Reshaping a nanobody against a DUF306 protein

The surface this nanobody covers is a stretch of beta strands, with an adjoining helix and loops, on a DUF306 domain-containing protein from Hydrogenovibrio. The nanobody's CDR3 loop pairs with one strand and reaches toward the helix, while its framework rests on the neighboring surface. All structures here are predictions, and the binding outcomes are computed from them, not measured.

The target sequence is: MLSMLSIAWLSACQFSPATSEAHAAELPEIHAPDEQMEKHLASHLWQLTAFFGQNIPTTGTTNLNFMPQNKSISGSAGCNRYFGSYTLHQDKLSFSQLGSTKMMCMDMTEEDAFFKRIGQVTRFKLNDDILTLFDRDMPVMQFTAQAKSNSH

The starting nanobody is: EVQLVESGGGLVQPGGSLRLSCAASGFTFSSSYMSWVRQAPGKGLEWIGRILTDGSTNYNPSLKSLVTISRDNSKNTLYLQMNSLRAEDTATYYCAKVTVKKVGSILIDDLDYWGQGTTVTVSS

The predicted pose of the binder on its target:
């Protein structure tokens, strides 16, 4: 039985299922899923593409950038620039300490909706190039990844 | 007529210290919340902290051990003391006059006015 031989080898590799655990305890600072997730979030500029629950148009000018070094966010919200702080643990995400420039835009609807909803966020889901933000189980905003522009 | 003028930037070596100043005019400085923000090359705005009218402060937790914000209401001047500077602290530093705005359930610091900035370069 050819498959039995393959399984045996697989077994020999996988069972040692205990092997990986034996060495994990000796490593200083095991990388938590949070750190890996933060790296992914920080590798893109997240372009707002949808508000959920209301028919609020998006203009492509609102975005979200994660800066894990200082647990900060930044971006544009309509015609204004904004900043804030975030906390992230597993699928939990919240924002605080928000600030913004104070320009009167031609249309404040997108900016006002963005800030209202950013304050409601308690969770996120990340699927490849799509970031979805939630108020508990209710999706509130969706972003699509874009390459961070330029060298710096 | 509100003016905020930052000064004190320049070249400093890693591990060094620098004090930035912000001269304010055109408003009642002693009745205003004030803030420092920065922007590193190619990065977005980053909040450093704010100072209330009574001198109490709130800081970005990641920067709290490196910075101190103070004010002198008699001189209409805001200060930022920075210590143990690193290459990643290279940025343009701005002071801002702040008004707090409520949007839904969240409070936002509106930067009513901010200066042209002063550039700090941390390099060996």
């Amino acid at each position: 039985m050819l498959s039995m031989l393959s399984i045996a080898w697989l077994s020999a590799c996988q069972f040692s299922p205990a092997t990986s655990e034996a060495h994990a305890a000796e490593l200083p600072e095991i990388h938590a899923p949070d750190e890996q997730m933060e790296k992914h979030l920080a590798s893109h500029l997240w372009q707002l593409t949808a508000f959920f629950g209301q028919n609020i148009p998006t203009t492509g000018t609102t975005n979200l950038n994660f800066m894990p070094q200082n647990k900060s966010i930044s971006g544009s919200a309509g015609c204004n620039r904004y900043f804030g702080s975030y906390t992230l643990h597993q699928d939990k995400l919240s924002f605080s300490q928000l600030g913004s420039t104070k320009m009167m835009c031609m249309d404040m609807t997108e900016e006002d909706a963005f800030f209202k909803r950013i304050g409601q966020v308690t969770r996120f889901k990340l699927n490849d190039d799509i970031l979805t933000l939630f108020d508990r189980d209710m999706p509130v905003m969706q972003f699509t990844a874009q390459a961070k522009s330029n060298s710096h | 007529e509100v003016q905020l003028v930052e000064s004190g930037g320049g070249l400093v070596q890693p591990g060094g210290s620098l004090r930035l100043s912000c001269a304010a005019s055109g408003f009642t400085f002693s009745s205003s919340y004030m803030s420092w923000v920065r922007q590193a090359p190619g990065k977005g705005l980053e909040w450093i902290g704010r100072i209330l009218t009574d001198g109490s402060t709130n800081y970005n937790p990641s920067l709290k051990s490196l910075v101190t914000i103070s004010r002198d209401n008699s001189k209409n001047t805001l200060y930022l003391q920075m210590n143990s500077l690193r290459a990643e602290d290279t940025a343009t530093y701005y002071c801002a006059k702040v008004t707090v705005k409520k949007v839904g359930s969240i409070l936002i610091d509106d930067l009513d006015y901010w200066g042209q900035g002063t550039t700090v370069t941390v390099s060996s």

Each mutant is built from the best design so far, called the template, and compared with it. Substitutions are always in the binder.

The first mutant combines I106V, I108V and D109S in CDR3. Ile106 rests on target Leu98 and Gly119, Ile108 covers target Leu98, Gly99 and Phe115, and Asp109 shares backbone hydrogen bonds with target Leu98 and Ser100. With these substitutions, the binder is predicted to hold the target less tightly. No reliable pose emerges. Shortening both isoleucines may leave a hydrophobic patch underfilled, but the effect cannot be separated from that of D109S.

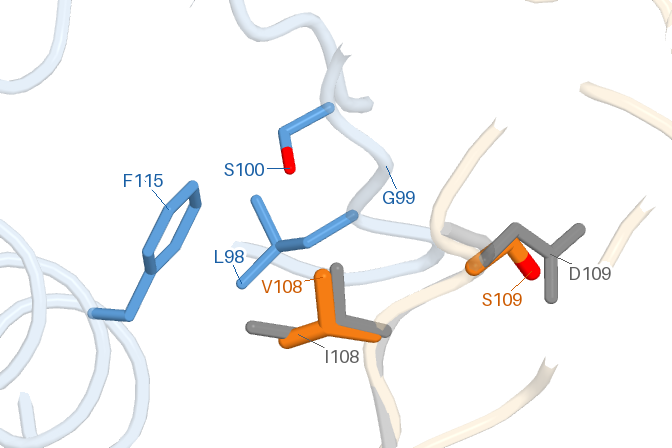
I108V and D109S beside target Leu98, Gly99, Ser100 and Phe115, with old side chains gray, new ones orange and target residues blue. Each close-up shows one of several predicted models, with close polar atoms joined by dashes; the text goes by what most predictions agree on, which may be fewer bonds.

Next come S105N and L107T. Ser105 has no consistent partner, and Leu107 only grazes target Leu98. Basically, the pair pushes predicted binding upward, and it becomes the template. Asn105 likewise finds no lasting contact and Thr107 still skims target Leu98, so the contacts do not explain the gain.

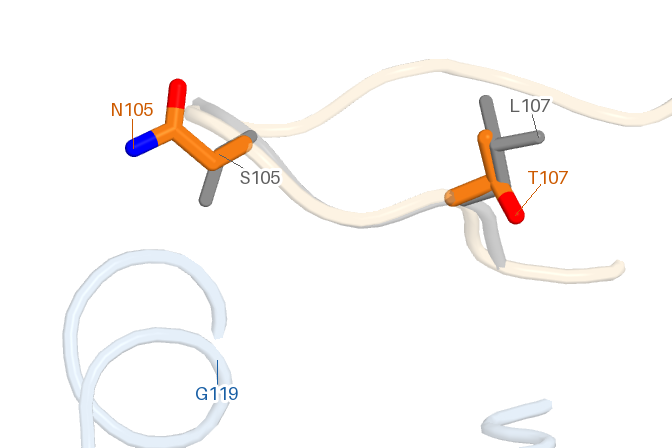
L107T and S105N, shown with target Gly119.

K102P, I106V and I108M follow. The binder's Lys102 has no regular contact, Ile106 leans on target Gly119, and Ile108 lies against target Leu98, Gly99 and Phe115. What this mutant does to modelled binding is improve it, and all three substitutions carry forward. Pro102 stays unengaged, Val106 brushes target Phe95, Leu98 and Gly119, and Met108 adds target Ser100 to the old partners. Asn105 gains a backbone hydrogen bond with target Gly119, while framework contacts with target Gln69 and Ser72 lapse. Flexible methionine may follow the strand more closely, and proline may stiffen the loop, though neither is tested alone.

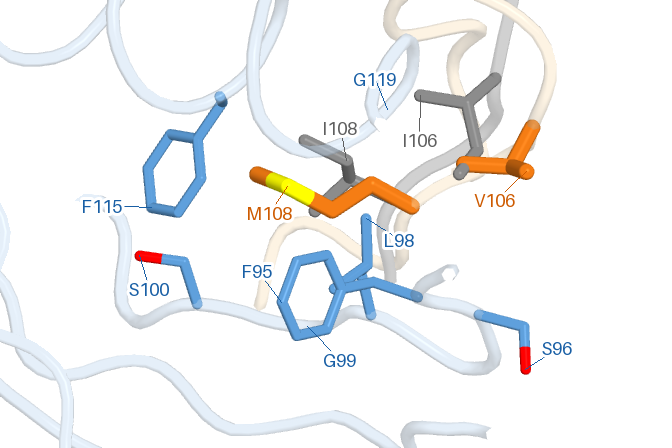
I108M and I106V among target Phe95, Leu98, Ser100, Phe115 and Gly119.

Another mutant carries G104I, D109Y and D112I. Gly104 lightly meets the target helix at Lys116, Gly119 and Gln120, Asp109 pairs with the target strand, and Asp112 forms a salt bridge with target Lys102. With these changes, the binder is expected to bind far less tightly, and the template stays. It cannot be placed with confidence. Crowding at the helix, disturbed strand pairing and the lost charge are all plausible causes.

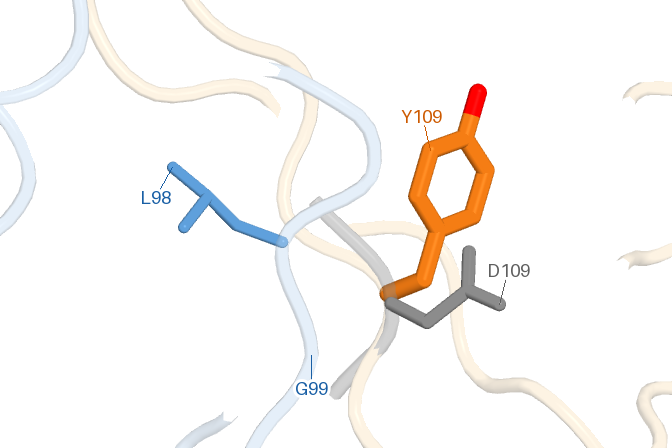
D109Y next to target Leu98 and Gly99.

D109Y is then paired with L111N. Asp109 bonds to the backbone of target Leu98 and Ser100. Leu111 continues that pairing with target Ser100 and Lys102, and sits against target Phe83 and Ser100. In essence, the pair drives computed binding sharply downward and is dropped. The pose becomes uncertain. Both new residues could still make backbone bonds in principle, so their side chains may instead unsettle this segment.

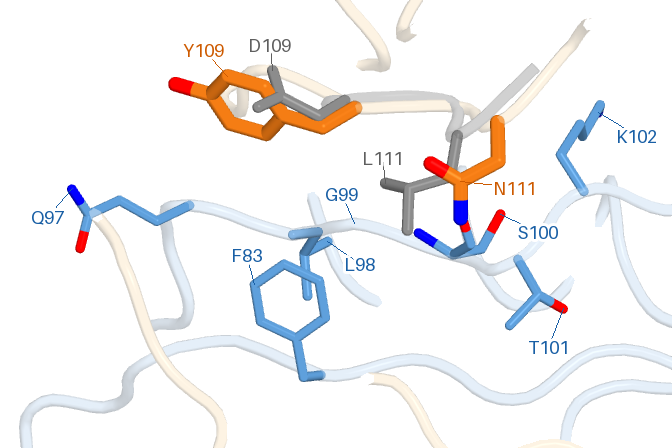
L111N and D109Y with target Phe83 and the stretch from Gln97 to Lys102.

N105S and V106I restore two starting residues. In the template, Asn105 bonds through its backbone to target Gly119, and Val106 just reaches target Phe95, Leu98 and Gly119. What the reversion does to predicted binding is reduce it greatly, so it is not kept. There is no dependable pose to inspect. Since the starting design accommodates both residues, their effect probably depends on the rest of the loop.

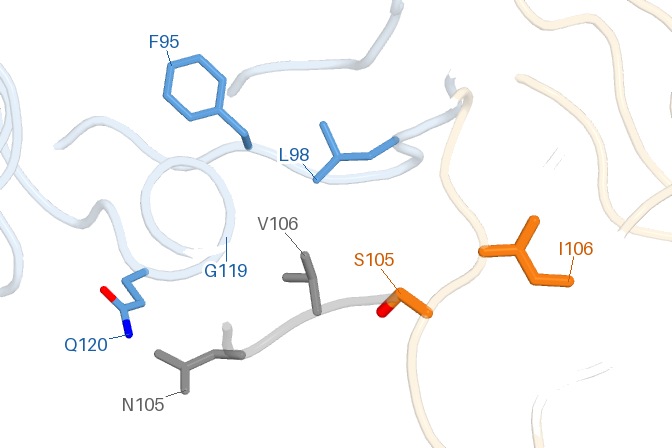
V106I and N105S laid onto the template's pose, near target Phe95, Leu98, Gly119 and Gln120.

M108L and D109L alter adjacent positions. Met108 spans target Leu98, Gly99, Ser100 and Phe115, while Asp109 pairs with the same strand. With leucine at both, the modelled binder holds the target much less tightly, and the template stands. No convincing complex results. Branched leucine may fit less well than methionine, or losing aspartate may disturb the loop's shape.

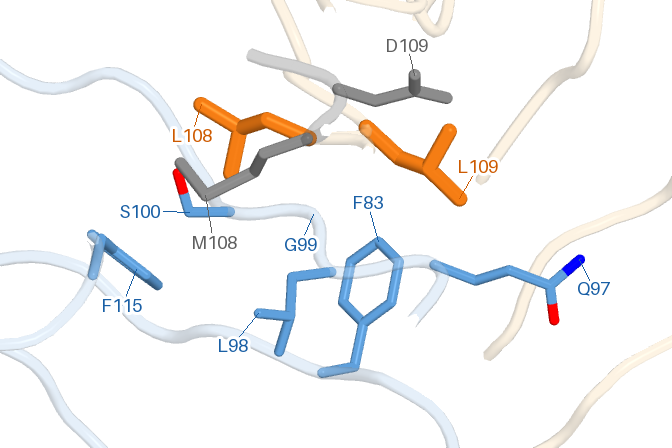
D109L and M108L facing target Phe83, Leu98, Gly99, Ser100 and Phe115.

D109I comes with L111K. Both old residues hydrogen-bond to the target backbone, and Leu111 also contacts target Phe83. Basically, these substitutions send predicted binding far downward and are discarded. The placement is again unresolved. A charge may be unwelcome beside target Phe83, but every mutant replacing Asp109 has also lacked a clear pose. That suggests a role for the aspartate side chain, although it is never changed alone.

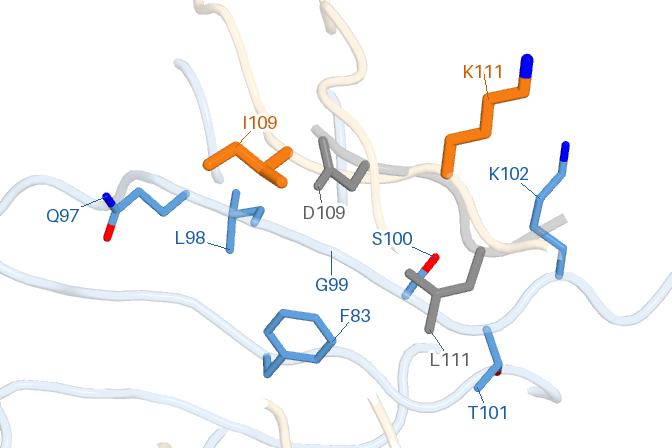
D109I and L111K alongside target Phe83, Leu98, Ser100 and Lys102.

N105G and M108I change the residue bonded to target Gly119 and the one spanning target Leu98 to Ser100 and Phe115. Their effect on computed binding is a large reduction, so Asn105 and Met108 remain. Gly105 has no stable contact, and Ile108 misses target Ser100. New packing elsewhere, against target Gln69, Lys116 and Gly119, does not compensate. Glycine may loosen the loop, and isoleucine lacks methionine's reach.

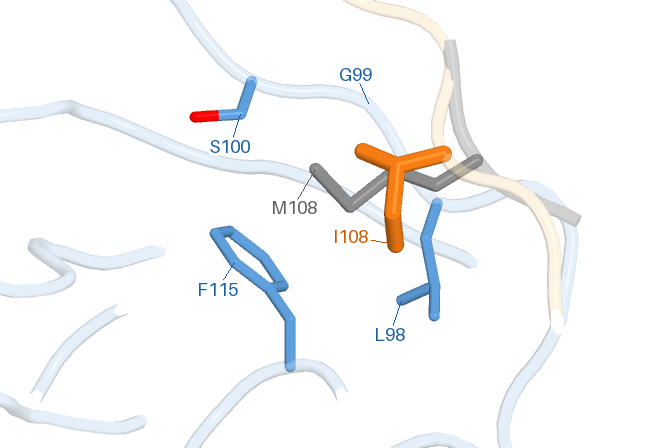
M108I against target Leu98, Gly99, Ser100 and Phe115.

F29I in CDR1 is combined with V103T in CDR3. Phe29 makes no sustained contact, whereas Val103 rests on target Phe115. With both substitutions, the binder is predicted to bind much more weakly, and neither is retained. No trustworthy pose is found. Threonine has roughly valine's shape but would bring a hydroxyl to a hydrophobic contact, which may be costly. An indirect effect of F29I is also possible.

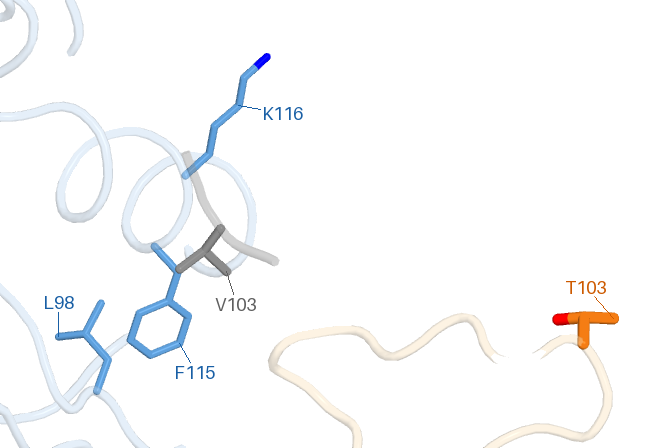
V103T laid onto the template's pose, by target Leu98, Phe115 and Lys116.

D110F is a single substitution. Asp110 lies against target Lys102 and forms a salt bridge with it. Put simply, D110F moves modelled binding upward, and it joins the template. Phe110 settles on target Ser100, and framework Glu46 and Glu88 regain hydrogen bonds to target Ser72 and Gln69, respectively. Aromatic packing seems to be worth more here than the charge pair, perhaps because exposed salt bridges compete with water.

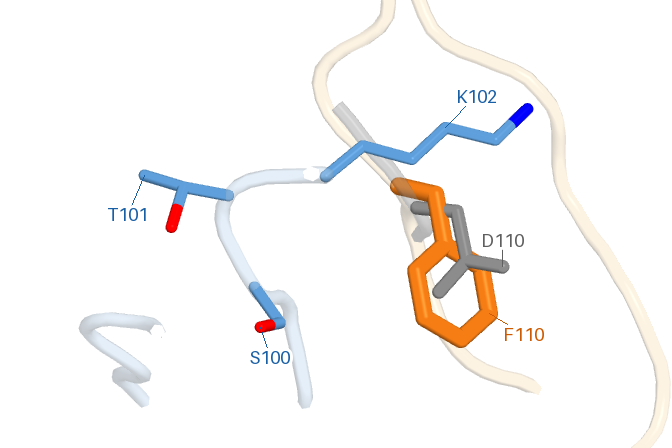
D110F beside target Ser100, Thr101 and Lys102.

V106S and M108L are tried on this template, where Val106 contacts target Gly119 and Met108 covers target Leu98, Gly99 and Phe115. What the pair does to predicted binding is cut it severely, and it is set aside. Leu108 keeps those partners, but Ser106 only skims the target around Phe95 to Leu98 and Gly119. Phe110 picks up target Lys102, while the framework bonds to target Gln69 and Ser72 disappear. Weaker hydrophobic packing at 106 or a different shape at 108 may shift the whole binder.

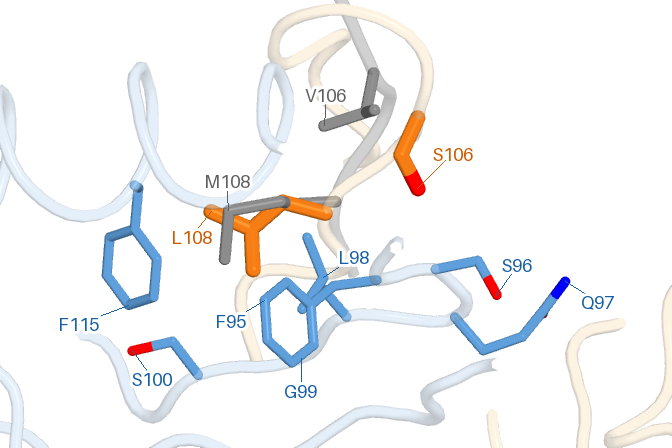
M108L and V106S with target Phe95 through Ser100 and Phe115.

L52D places a charge in CDR2, where Leu52 has no persistent target contact. With L52D, the binder is expected to bind about as tightly as before, and the template keeps leucine. Asp52 finds no partner either, probably because this position lies outside the interface.

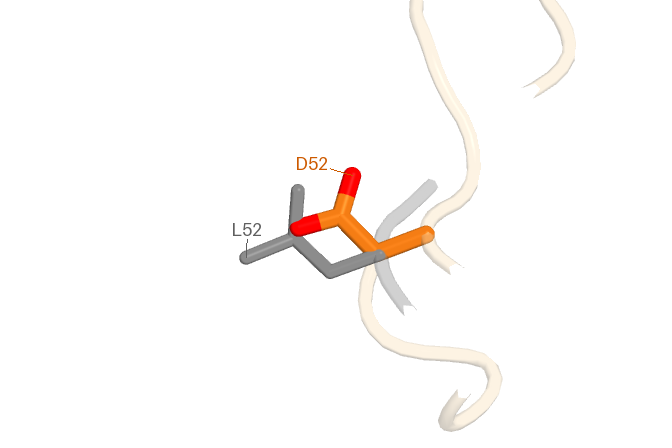
L52D, with no target residue near enough to draw.

V103M is combined with L111V. Val103 touches target Phe115 and Lys116, while Leu111 meets target Phe83 and bonds to the backbone of target Ser100. Basically, the pair lifts computed binding, and it becomes the template. Met103 keeps the helix contacts, and Val111 keeps the backbone bond but leaves target Phe83. Framework Lys43 and Gly44 engage the target loop at Gln69 and Asn70, while contacts with target Arg81 and the bond from Glu46 to target Asn70 are lost. Methionine may fit the helix better, and valine may favor the strand conformation, but their contributions are not separated.

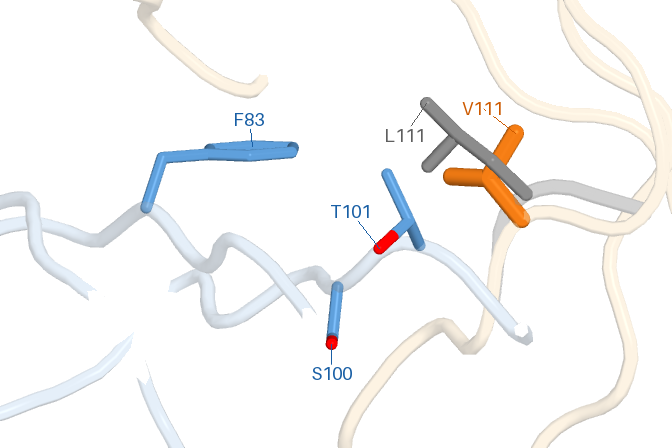
L111V near target Phe83, Ser100 and Thr101.

F110W enlarges the ring of Phe110, which now lies against target Ser100, Lys102 and Phe115. What it does to predicted binding, relative to the template, is reduce it, so phenylalanine stays. Trp110 has the same partners, but Lys43 and Gly44 release the target loop as Leu45 and Glu46 return to target Arg81 and Asn70. The larger ring may nudge the framework into a less favorable position.

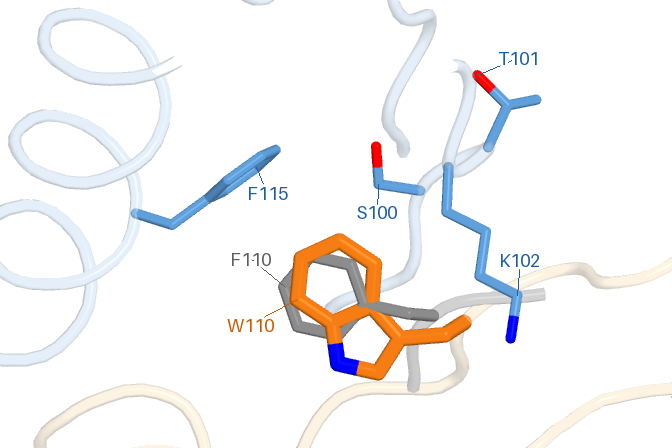
F110W among target Ser100, Thr101, Lys102 and Phe115.

The best design overall carries K102P, V103M, S105N, I106V, L107T, I108M, D110F and L111V. It is predicted to bind far better than the starting nanobody, with a confidently modelled interface.

Its sequence is: EVQLVESGGGLVQPGGSLRLSCAASGFTFSSSYMSWVRQAPGKGLEWIGRILTDGSTNYNPSLKSLVTISRDNSKNTLYLQMNSLRAEDTATYYCAKVTVKPMGNVTMDFVDYWGQGTTVTVSS

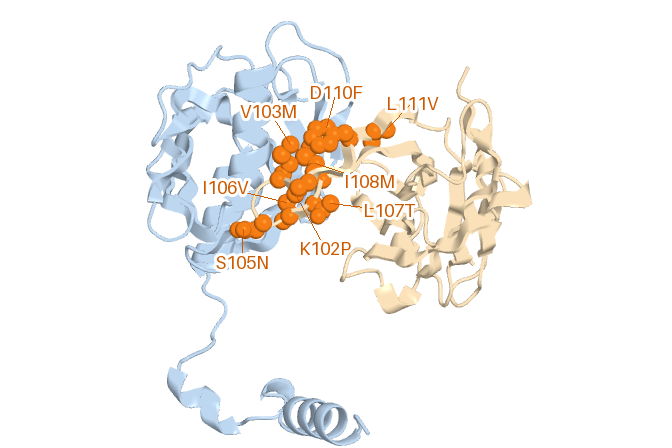
The final complex, with the target pale blue, the binder pale orange and side chains that differ from the start as orange spheres.

Against this target, the predictions favor a CDR3 that pairs its backbone with target Leu98 and Ser100 through Asp109 and a hydrophobic residue at 111, valine in the best design. Around that pairing they favor nonpolar packing: flexible Met103 and Met108 and aromatic Phe110 all converge on target Phe115. Asn105 bonds to the target helix with compact Val106 beside it, Asp112 offers a negative charge to target Lys102, and framework Val37, Leu45 and Trp114 cover target Phe83.

The predictions prefer phenylalanine to either aspartate or tryptophan at 110. Less certainly, because these changes come in combinations, they argue against replacing Asn105, Asp109 or Asp112, adding bulk at Gly104, using branched side chains at 108, and placing polar ones at 103, 106 or 111.